# Designing a nanobody against an antibiotic biosynthesis monooxygenase

The target, an antibiotic biosynthesis monooxygenase from Pseudonocardiales: MAIVVRAELRIAPGTREEFLKAATALTDAAAKEAGTLRYDWYTSDDPTEFVVIEEYADPDAALAHNQNCAVLLRRIGKVAEITSADLHGYLGPTLEAWVAERSFAHAYSPLG

The starting nanobody, numbered sequentially like the target: QVQLQESGGGLVQAGGSLRLSCAASGRTLSDYAMGWFRQAPGKEREFVAAILWSTGTTYDADSVKGRFAISRDNAKNTVYLQMNSLKPEDTAVYYCAAIIPFGPWVKARDYDYWGQGTQVTVSS

Folding the sequences together gives this model.
């Protein structure tokens, strides 16, 4: 069952160019991952604020994306902070544990 | 829950070598990234090295690249930090840490589980 993630990120002052390079590379890598169904970035009036919407075929696909893109995700982590993360679907124990440790993260189960 | 216990710290002369160990216990270690951080008196915890348990892929801080190597032993549930060509500037308490690497996993505050630390002192 698919996993849908919406995350909000805030970048450090003066890092927009480096952030956008890494985000573009993530999008390119995600497009080649069989289990990554969606990987879209959005911005707002605040130039330091970004949203990403991700969709994975299942929890293992979400974890596989992280392994495949580990270098890029570390680059993002050097210039940005996650300020909110909403995860939707049957997450499985690993992603549930990840959410449980983070006050900015929330899990939502399928309605029916 | 992951429990972490460091060992192998001590006093060593500059230019020498030391190997730190981190015994990990808990379920599903293959889902984790393991890391080493260090903290000198009056300073923030500093990233040293990390390893993805599942693949063995490693990452090193520039300050230790070529001198330190992180590795793991799946059979013993243990992560190692081999430290060579030690300098007085490497003196610190070294901490083992663990995180499920979903999203960013660079900074000390990203990591969820921590050991108690082991002291490394490098004399000139």
């Amino acid at each position: 069952m698919a996993i849908v993630v919406r995350a909000e990120l805030r970048i450090a002052p003066g890092t927009r160019e480096e952030f956008l390079k890494a985000a573009t590379a993530l999008t390119d890598a995600a497009a080649k991952e069989a289990g990554t169904l969606r990987y879209d970035w959005y911005t707002s009036d605040d130039p330091t604020e970004f949203v990403v919407i991700e969709e994975y075929a299942d929890p293992d696909a979400a974890l596989a994306h992280n392994q495949n893109c580990a270098v890029l995700l570390r680059r993002i982590g050097k210039v940005a902070e996650i300020t909110s993360a909403d995860l939707h679907g049957y997450l499985g124990p690993t992603l549930e544990a990840w959410v449980a440790e983070r006050s900015f993260a929330h899990a939502y189960s399928p309605l029916g | 829950q992951v429990q972490l216990q460091e060992s192998g710290g001590g006093l060593v002369q500059a230019g020498g070598s030391l190997r730190l160990s981190c015994a990990a216990s808990g379920r599903t270690l293959s889902d984790y990234a393991m890391g080493w951080f260090r903290q000198a008196p009056g300073k923030e915890r500093e990233f040293v090295a990390a390893i993805l348990w599942s693949t063995g892929t490693t990452y090193d801080a520039d300050s230790v690249k070529g001198r330190f190597a992180i590795s793991r032993d799946n059979a013993k549930n243990t992560v190692y930090l081999q430290m060579n060509s030690l300098k007085p500037e490497d003196t610190a308490v070294y901490y083992c840490a663990a995180i499920i690497p979903f999203g960013p996993w660079v900074k000390a505050r990203d990591y969820d589980y921590w050991g108690q630390g082991t002291q490394v002192t490098v004399s000139s």

All structures and binding changes here are computed predictions, and none has been measured.

## CDR1 and the CDR3 loop

What does T28I do in the nanobody's CDR1?

Result: Predicted binding is far weaker than for the starting design. The mutant has no reliable docked position, although T28 makes no consistent contact with the target. The contacts do not explain this loss.

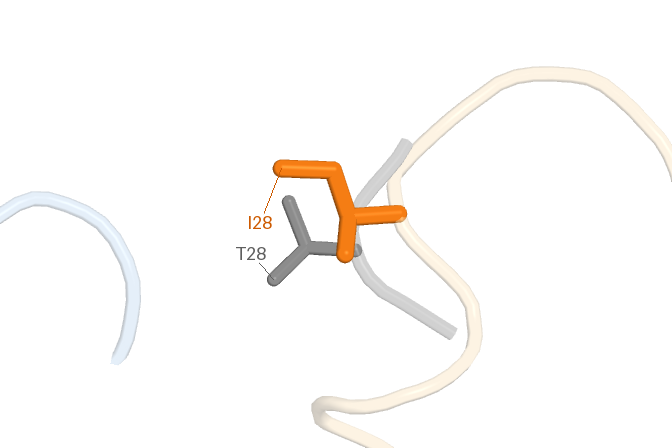
T28I overlaid on the earlier pose, with old side chains gray and new ones orange; no target residue (blue in these close-ups) is near enough to draw. Here and below, any dashes link polar atoms that lie close in one sampled model; the discussion ignores those that don't recur across predictions.

What about F102L and D112Q together in CDR3?

Result: The mutant ranks far lower. The nanobody's F102 normally rests against target L87, L95 and W98, while its D112 forms a salt bridge with target R102. Leucine has less hydrophobic surface and glutamine has no charge, so either could explain why no convincing complex emerges.

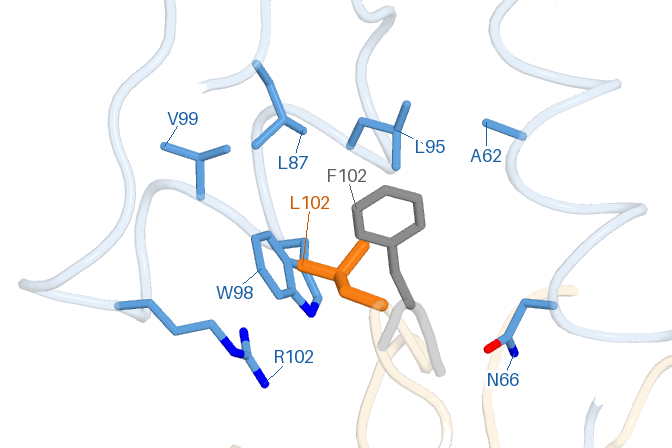
F102L overlaid on the earlier pose, near target L87, L95 and W98.

How does the CDR3 pair I99V and P104M fare?

Result: Predicted affinity increases, and this mutant becomes the running best. Position 99 only grazes target R102 with either side chain. M104 keeps proline's contacts with target G77 and I82 and also reaches I76, while the nanobody's K107 loses its salt bridge to target E81. A longer, flexible side chain plausibly fills this hydrophobic patch better, though neither mutation is tested alone.

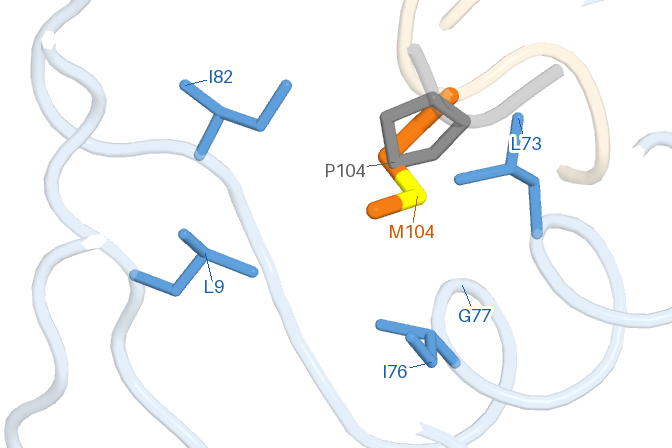
P104M among target L9, L73, I76, G77 and I82.

What happens with F102N alone?

Result: Predicted binding is much weaker, with no dependable pose. In the running best, the F102 ring lies among target A62, N66, L87, L95 and W98. Small, polar asparagine is a poor match for that largely nonpolar pocket, which suggests the ring is an anchor.

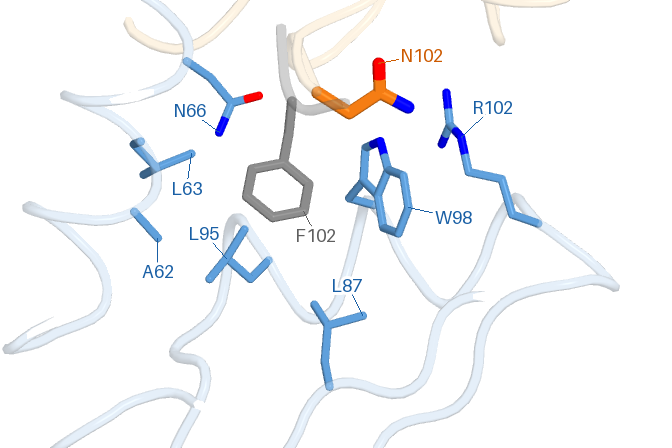
F102N overlaid on the earlier pose, near target A62, N66, L87, L95 and W98.

And the ring's neighbors, with P101A and G103R?

Result: This mutant ranks far below the running best. The nanobody's P101 only brushes target N66, but the G103 backbone hydrogen-bonds to it. The mutant finds no settled position. Arginine may crowd a spot suited to glycine, or losing proline may loosen the loop.

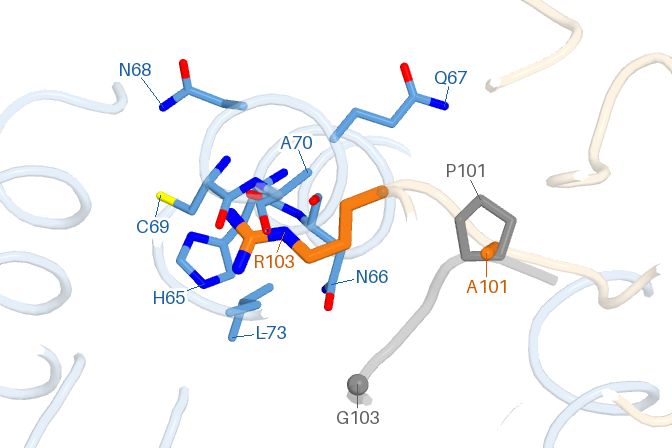
P101A and G103R overlaid on the earlier pose, beside target N66, Q67, A70 and L73.

## CDR2 and CDR3 around target Q67 and A70

What do L52T and Y59D do in CDR2?

Result: Predicted affinity decreases. L52 leans on target Q67, which the shorter threonine hardly reaches. D59 forms a salt bridge with target R74 but gives up tyrosine's contacts with A70 and V71. The CDR3 hydrogen bond from G103 to target N66 also disappears. The new charge pair apparently cannot make up for these losses.

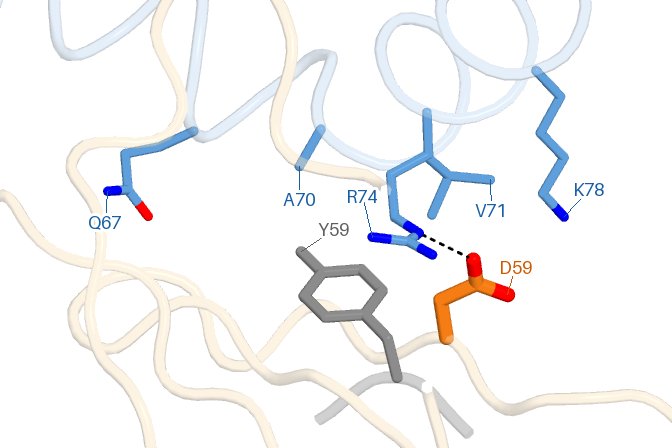
Y59D near target A70, V71, R74 and K78.

How does P101L fare in CDR3?

Result: Predicted binding is stronger, and P101L joins the running best. Proline skims target N66, and leucine lightly touches L63 and Q67 as well. The clearer gains lie elsewhere: L52 settles against target A70, W105 hydrogen-bonds to the A70 backbone, and V106 meets target K78. Although F102 loses target A62, leucine may let the loop seat better overall.

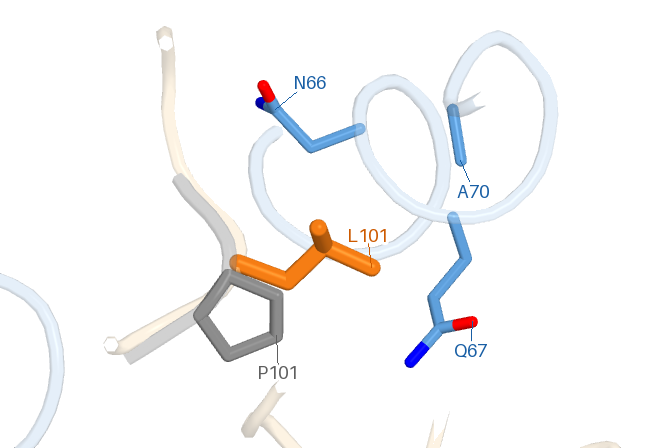
P101L beside target N66, Q67 and A70.

Does L52I make a difference in CDR2?

Result: Predicted affinity is essentially unchanged, so the running best keeps leucine. Isoleucine trades firm contact with target A70 for a light touch on Q67 and A70. That particular contact seems dispensable.

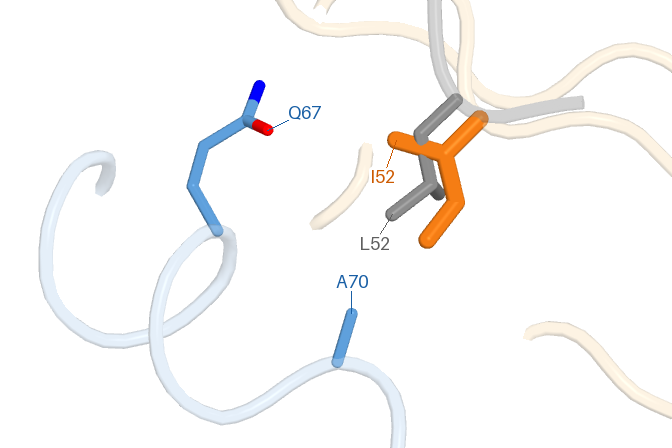
L52I beside target Q67 and A70.

What about L101F in CDR3?

Result: The mutant ranks lower. Phenylalanine presses against target N66, Q67 and A70, where leucine makes only glancing contact with the surface. Meanwhile, the nanobody's F47, L52 and I100 lose their contacts with target R74, A70 and T94, respectively. The ring may gain its snug fit by displacing other parts of the interface.

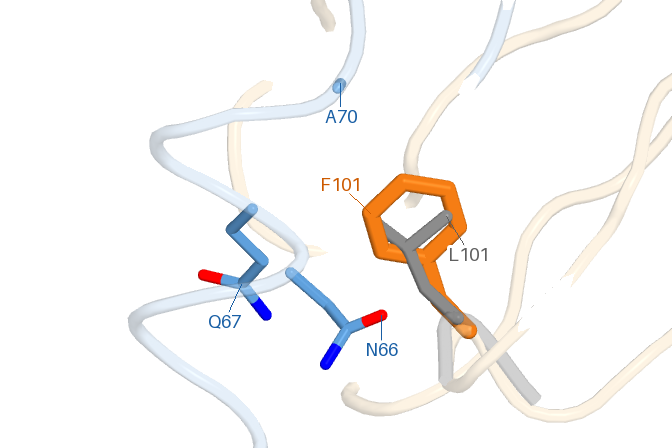
L101F beside target N66, Q67 and A70.

And L52F in CDR2?

Result: Predicted binding is weaker. Phenylalanine sits on target A70 as leucine does, and the nanobody's K107 gains contacts with target G77 and K78. However, F47 and Y59 both come away from target R74, and the W105 backbone loses its hydrogen bond to it. The extra bulk probably shifts the nanobody off this arginine.

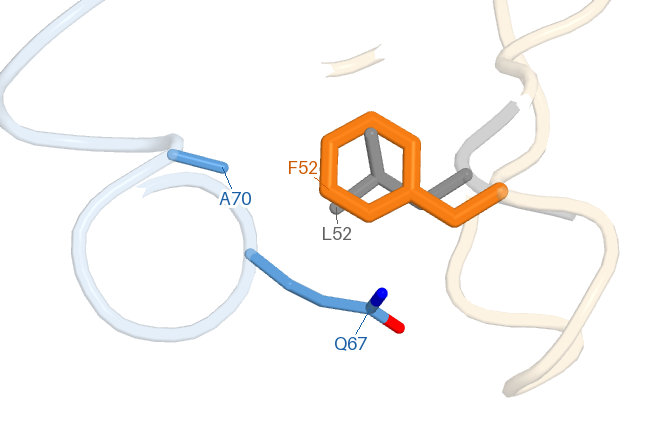
L52F beside target Q67 and A70.

## CDR3 along the target's helices

What happens when L101E is paired with Y113H?

Result: Predicted affinity decreases sharply, and no credible complex forms. The first mutation puts a charge where leucine brushes target L63, N66 and Q67. The second replaces a tyrosine that lies against target E101 and hydrogen-bonds to it. Either change could be responsible.

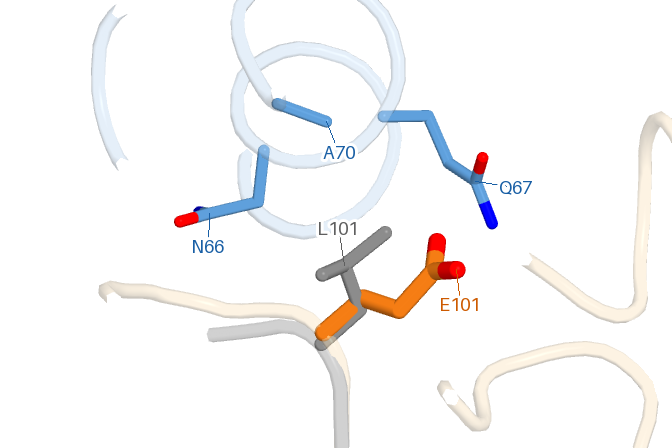
The nanobody's L101E overlaid on the earlier pose, near target N66, Q67 and A70.

How does M104L compare?

Result: It ranks about level with the running best, and methionine stays. Leucine retains target I76, G77 and I82 and adds L73 and E81, while the nanobody's R109 stops packing against target E81. The patch seems to accept either hydrophobic side chain, and the added contacts bring no clear benefit.

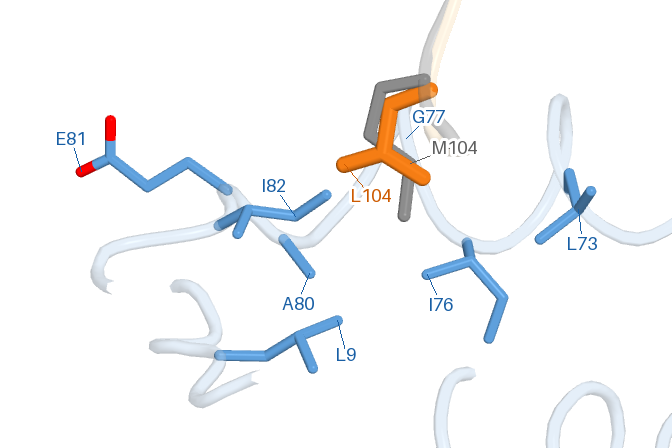
M104L among target L73, I76, G77, E81 and I82.

What do I100M and G103V do together?

Result: Predicted binding is far weaker. M100 keeps target T94 and W98 but swaps A97 for L63. V103 preserves the backbone hydrogen bond to target N66 and adds contact with I82. Farther along CDR3, R109 and Y113 lose their packing against target E81 and E101, respectively. Valine may strain a turn that glycine makes easily, but methionine could also contribute.

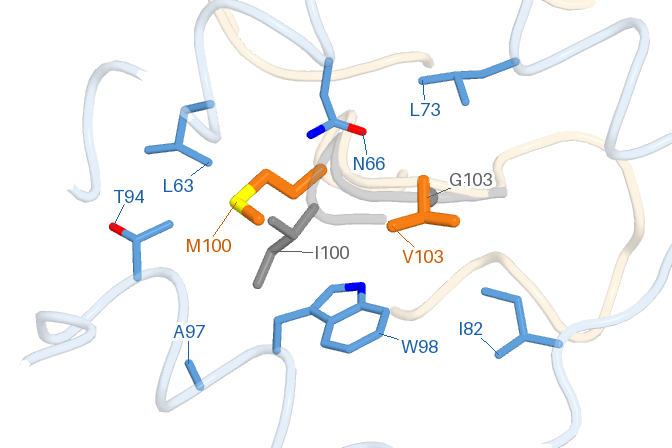
I100M and G103V with target L63, N66, I82, T94, A97 and W98.

What about S54E in CDR2 with W105Y in CDR3?

Result: The mutant ranks higher, and both mutations enter the running best. S54 hydrogen-bonds to target Q67, whereas glutamate only grazes it. Y105 reproduces tryptophan's interactions, lying against target A70 and R74 and hydrogen-bonding to the A70 backbone and, through its own backbone, to R74. L52 loses contact with target A70. The smaller ring evidently suffices, but the contacts neither explain the gain nor show which mutation supplies it.

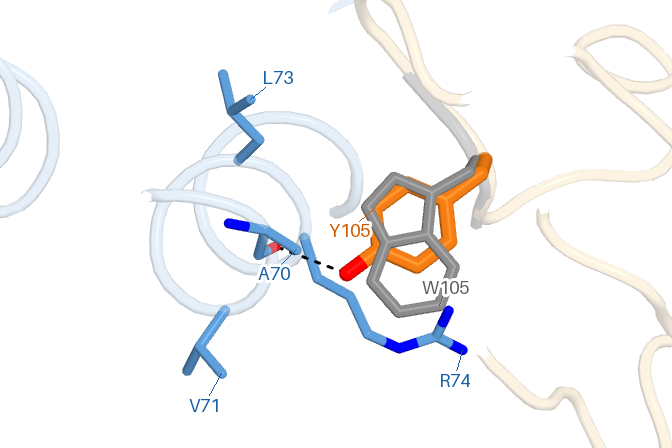
W105Y beside target A70, V71, L73 and R74.

How do I100E and Y113L fare?

Result: Predicted affinity decreases greatly, with no trustworthy pose. I100 covers target T94, A97 and W98, a mostly nonpolar surface where glutamate would be costly to bury. Leucine at 113 cannot make tyrosine's hydrogen bond to target E101. Both are plausible causes.

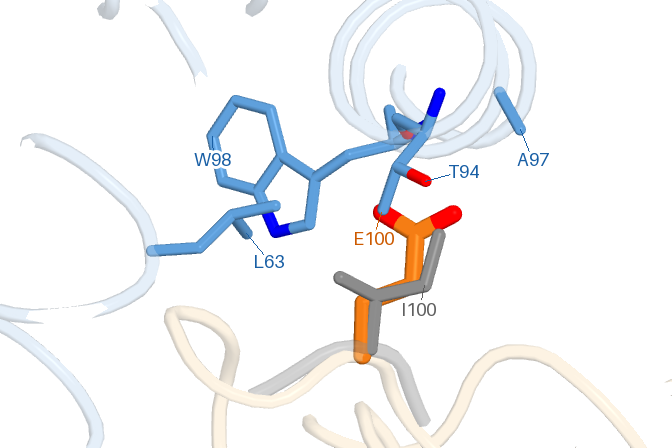
I100E overlaid on the earlier pose, near target L63, T94, A97 and W98.

## The CDR1 edge and the surface around target R74

Does S30Y matter in CDR1?

Result: Predicted binding holds about steady, and serine is kept. Both residues hydrogen-bond to target Q67 through their backbone. The tyrosine ring adds no contact, which probably explains the lack of effect.

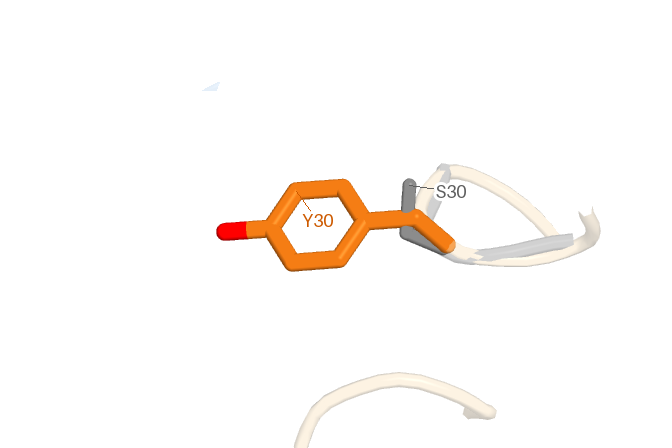
S30Y, with no target residue near enough to draw.

What happens with G103V and V106I in CDR3?

Result: This mutant ranks much lower. I106 touches the same target residues as valine: R74, G77 and K78. V103 again keeps its bond to target N66 and reaches I82. However, F47's contact and Y105's backbone hydrogen bond with target R74 vanish, as does Y113's hydrogen bond to target E101. G103V is the likelier cause, since both mutants carrying it fall steeply, though it is never tested alone.

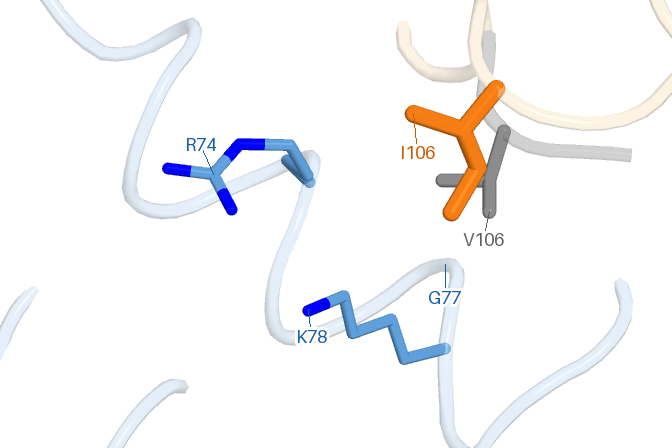
V106I beside target R74, G77 and K78.

What does Y59T do in CDR2?

Result: Predicted affinity decreases. Threonine keeps tyrosine's contact with target R74 and even adds a hydrogen bond. Yet F47 loses that arginine, Y105 loses its backbone bond to it, and V106 leaves target K78. Together with the Y59D mutant, this suggests that the broad ring supports the surrounding interface better than a short polar side chain.

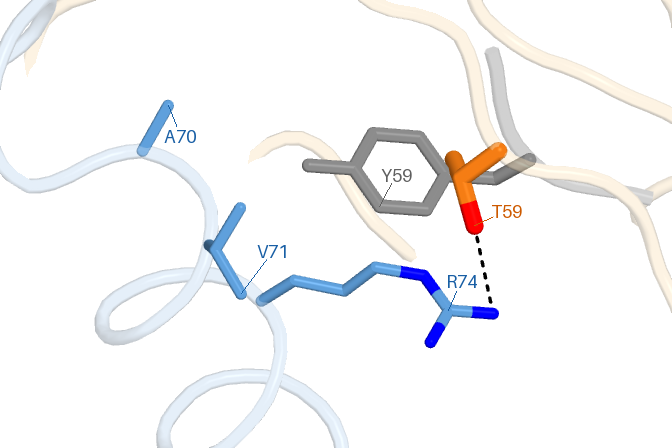
Y59T near target A70, V71 and R74.

How do Y105D and D110E fare in CDR3?

Result: Predicted binding is much weaker. Aspartate at 105 makes no lasting contact, giving up tyrosine's packing and hydrogen bonds with target A70 and R74. E110 hardly touches target R102, to which the D110 backbone is hydrogen-bonded in the running best. Losing the ring is a likely cause, but both mutations remove interactions.

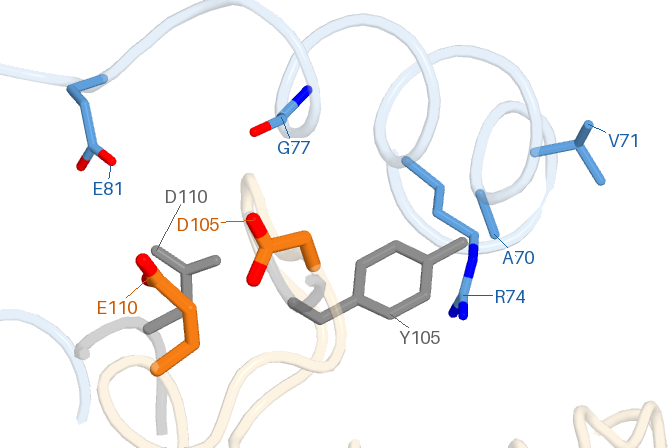
Y105D and D110E with target A70, V71, R74, G77 and E81.

## What this target wants from a binder

The best design carries S54E, I99V, P101L, P104M and W105Y. It ranks far higher than the start, and its interface is predicted with confidence.

Its sequence: QVQLQESGGGLVQAGGSLRLSCAASGRTLSDYAMGWFRQAPGKEREFVAAILWETGTTYDADSVKGRFAISRDNAKNTVYLQMNSLKPEDTAVYYCAAVILFGMYVKARDYDYWGQGTQVTVSS

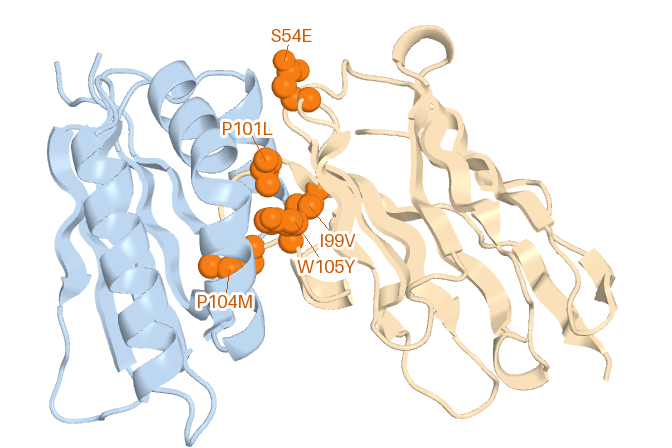
The final complex, with the target pale blue, the nanobody pale orange and side chains that differ from the start as orange spheres.

The predictions favor a hydrophobic CDR3 core. F102 fills the pocket at target L87, L95 and W98, and I100 covers target T94, A97 and W98. Leucine suits position 101 better than proline or phenylalanine, while methionine and leucine serve equally at 104, against target I76 and I82. Glycine is the safest choice at 103, although its replacements all come with a second mutation.

Around target R74, the predictions favor aromatic side chains: framework F47, Y59, and tyrosine or tryptophan at 105, with V106 alongside. Leucine or isoleucine fits at 52. The best design also keeps a polar edge, where R109 pairs with target E81, D112 and the D110 backbone engage target R102, and Y113 hydrogen-bonds to target E101. The evidence on these residues individually is thinner.

The predictions argue against polar or charged replacements in the CDR3 core, phenylalanine at 52 or 101, short polar residues at 59, and the unexplained T28I. An added salt bridge, hydrogen bond or tighter local fit is a poor trade when it costs contacts elsewhere, especially around target R74.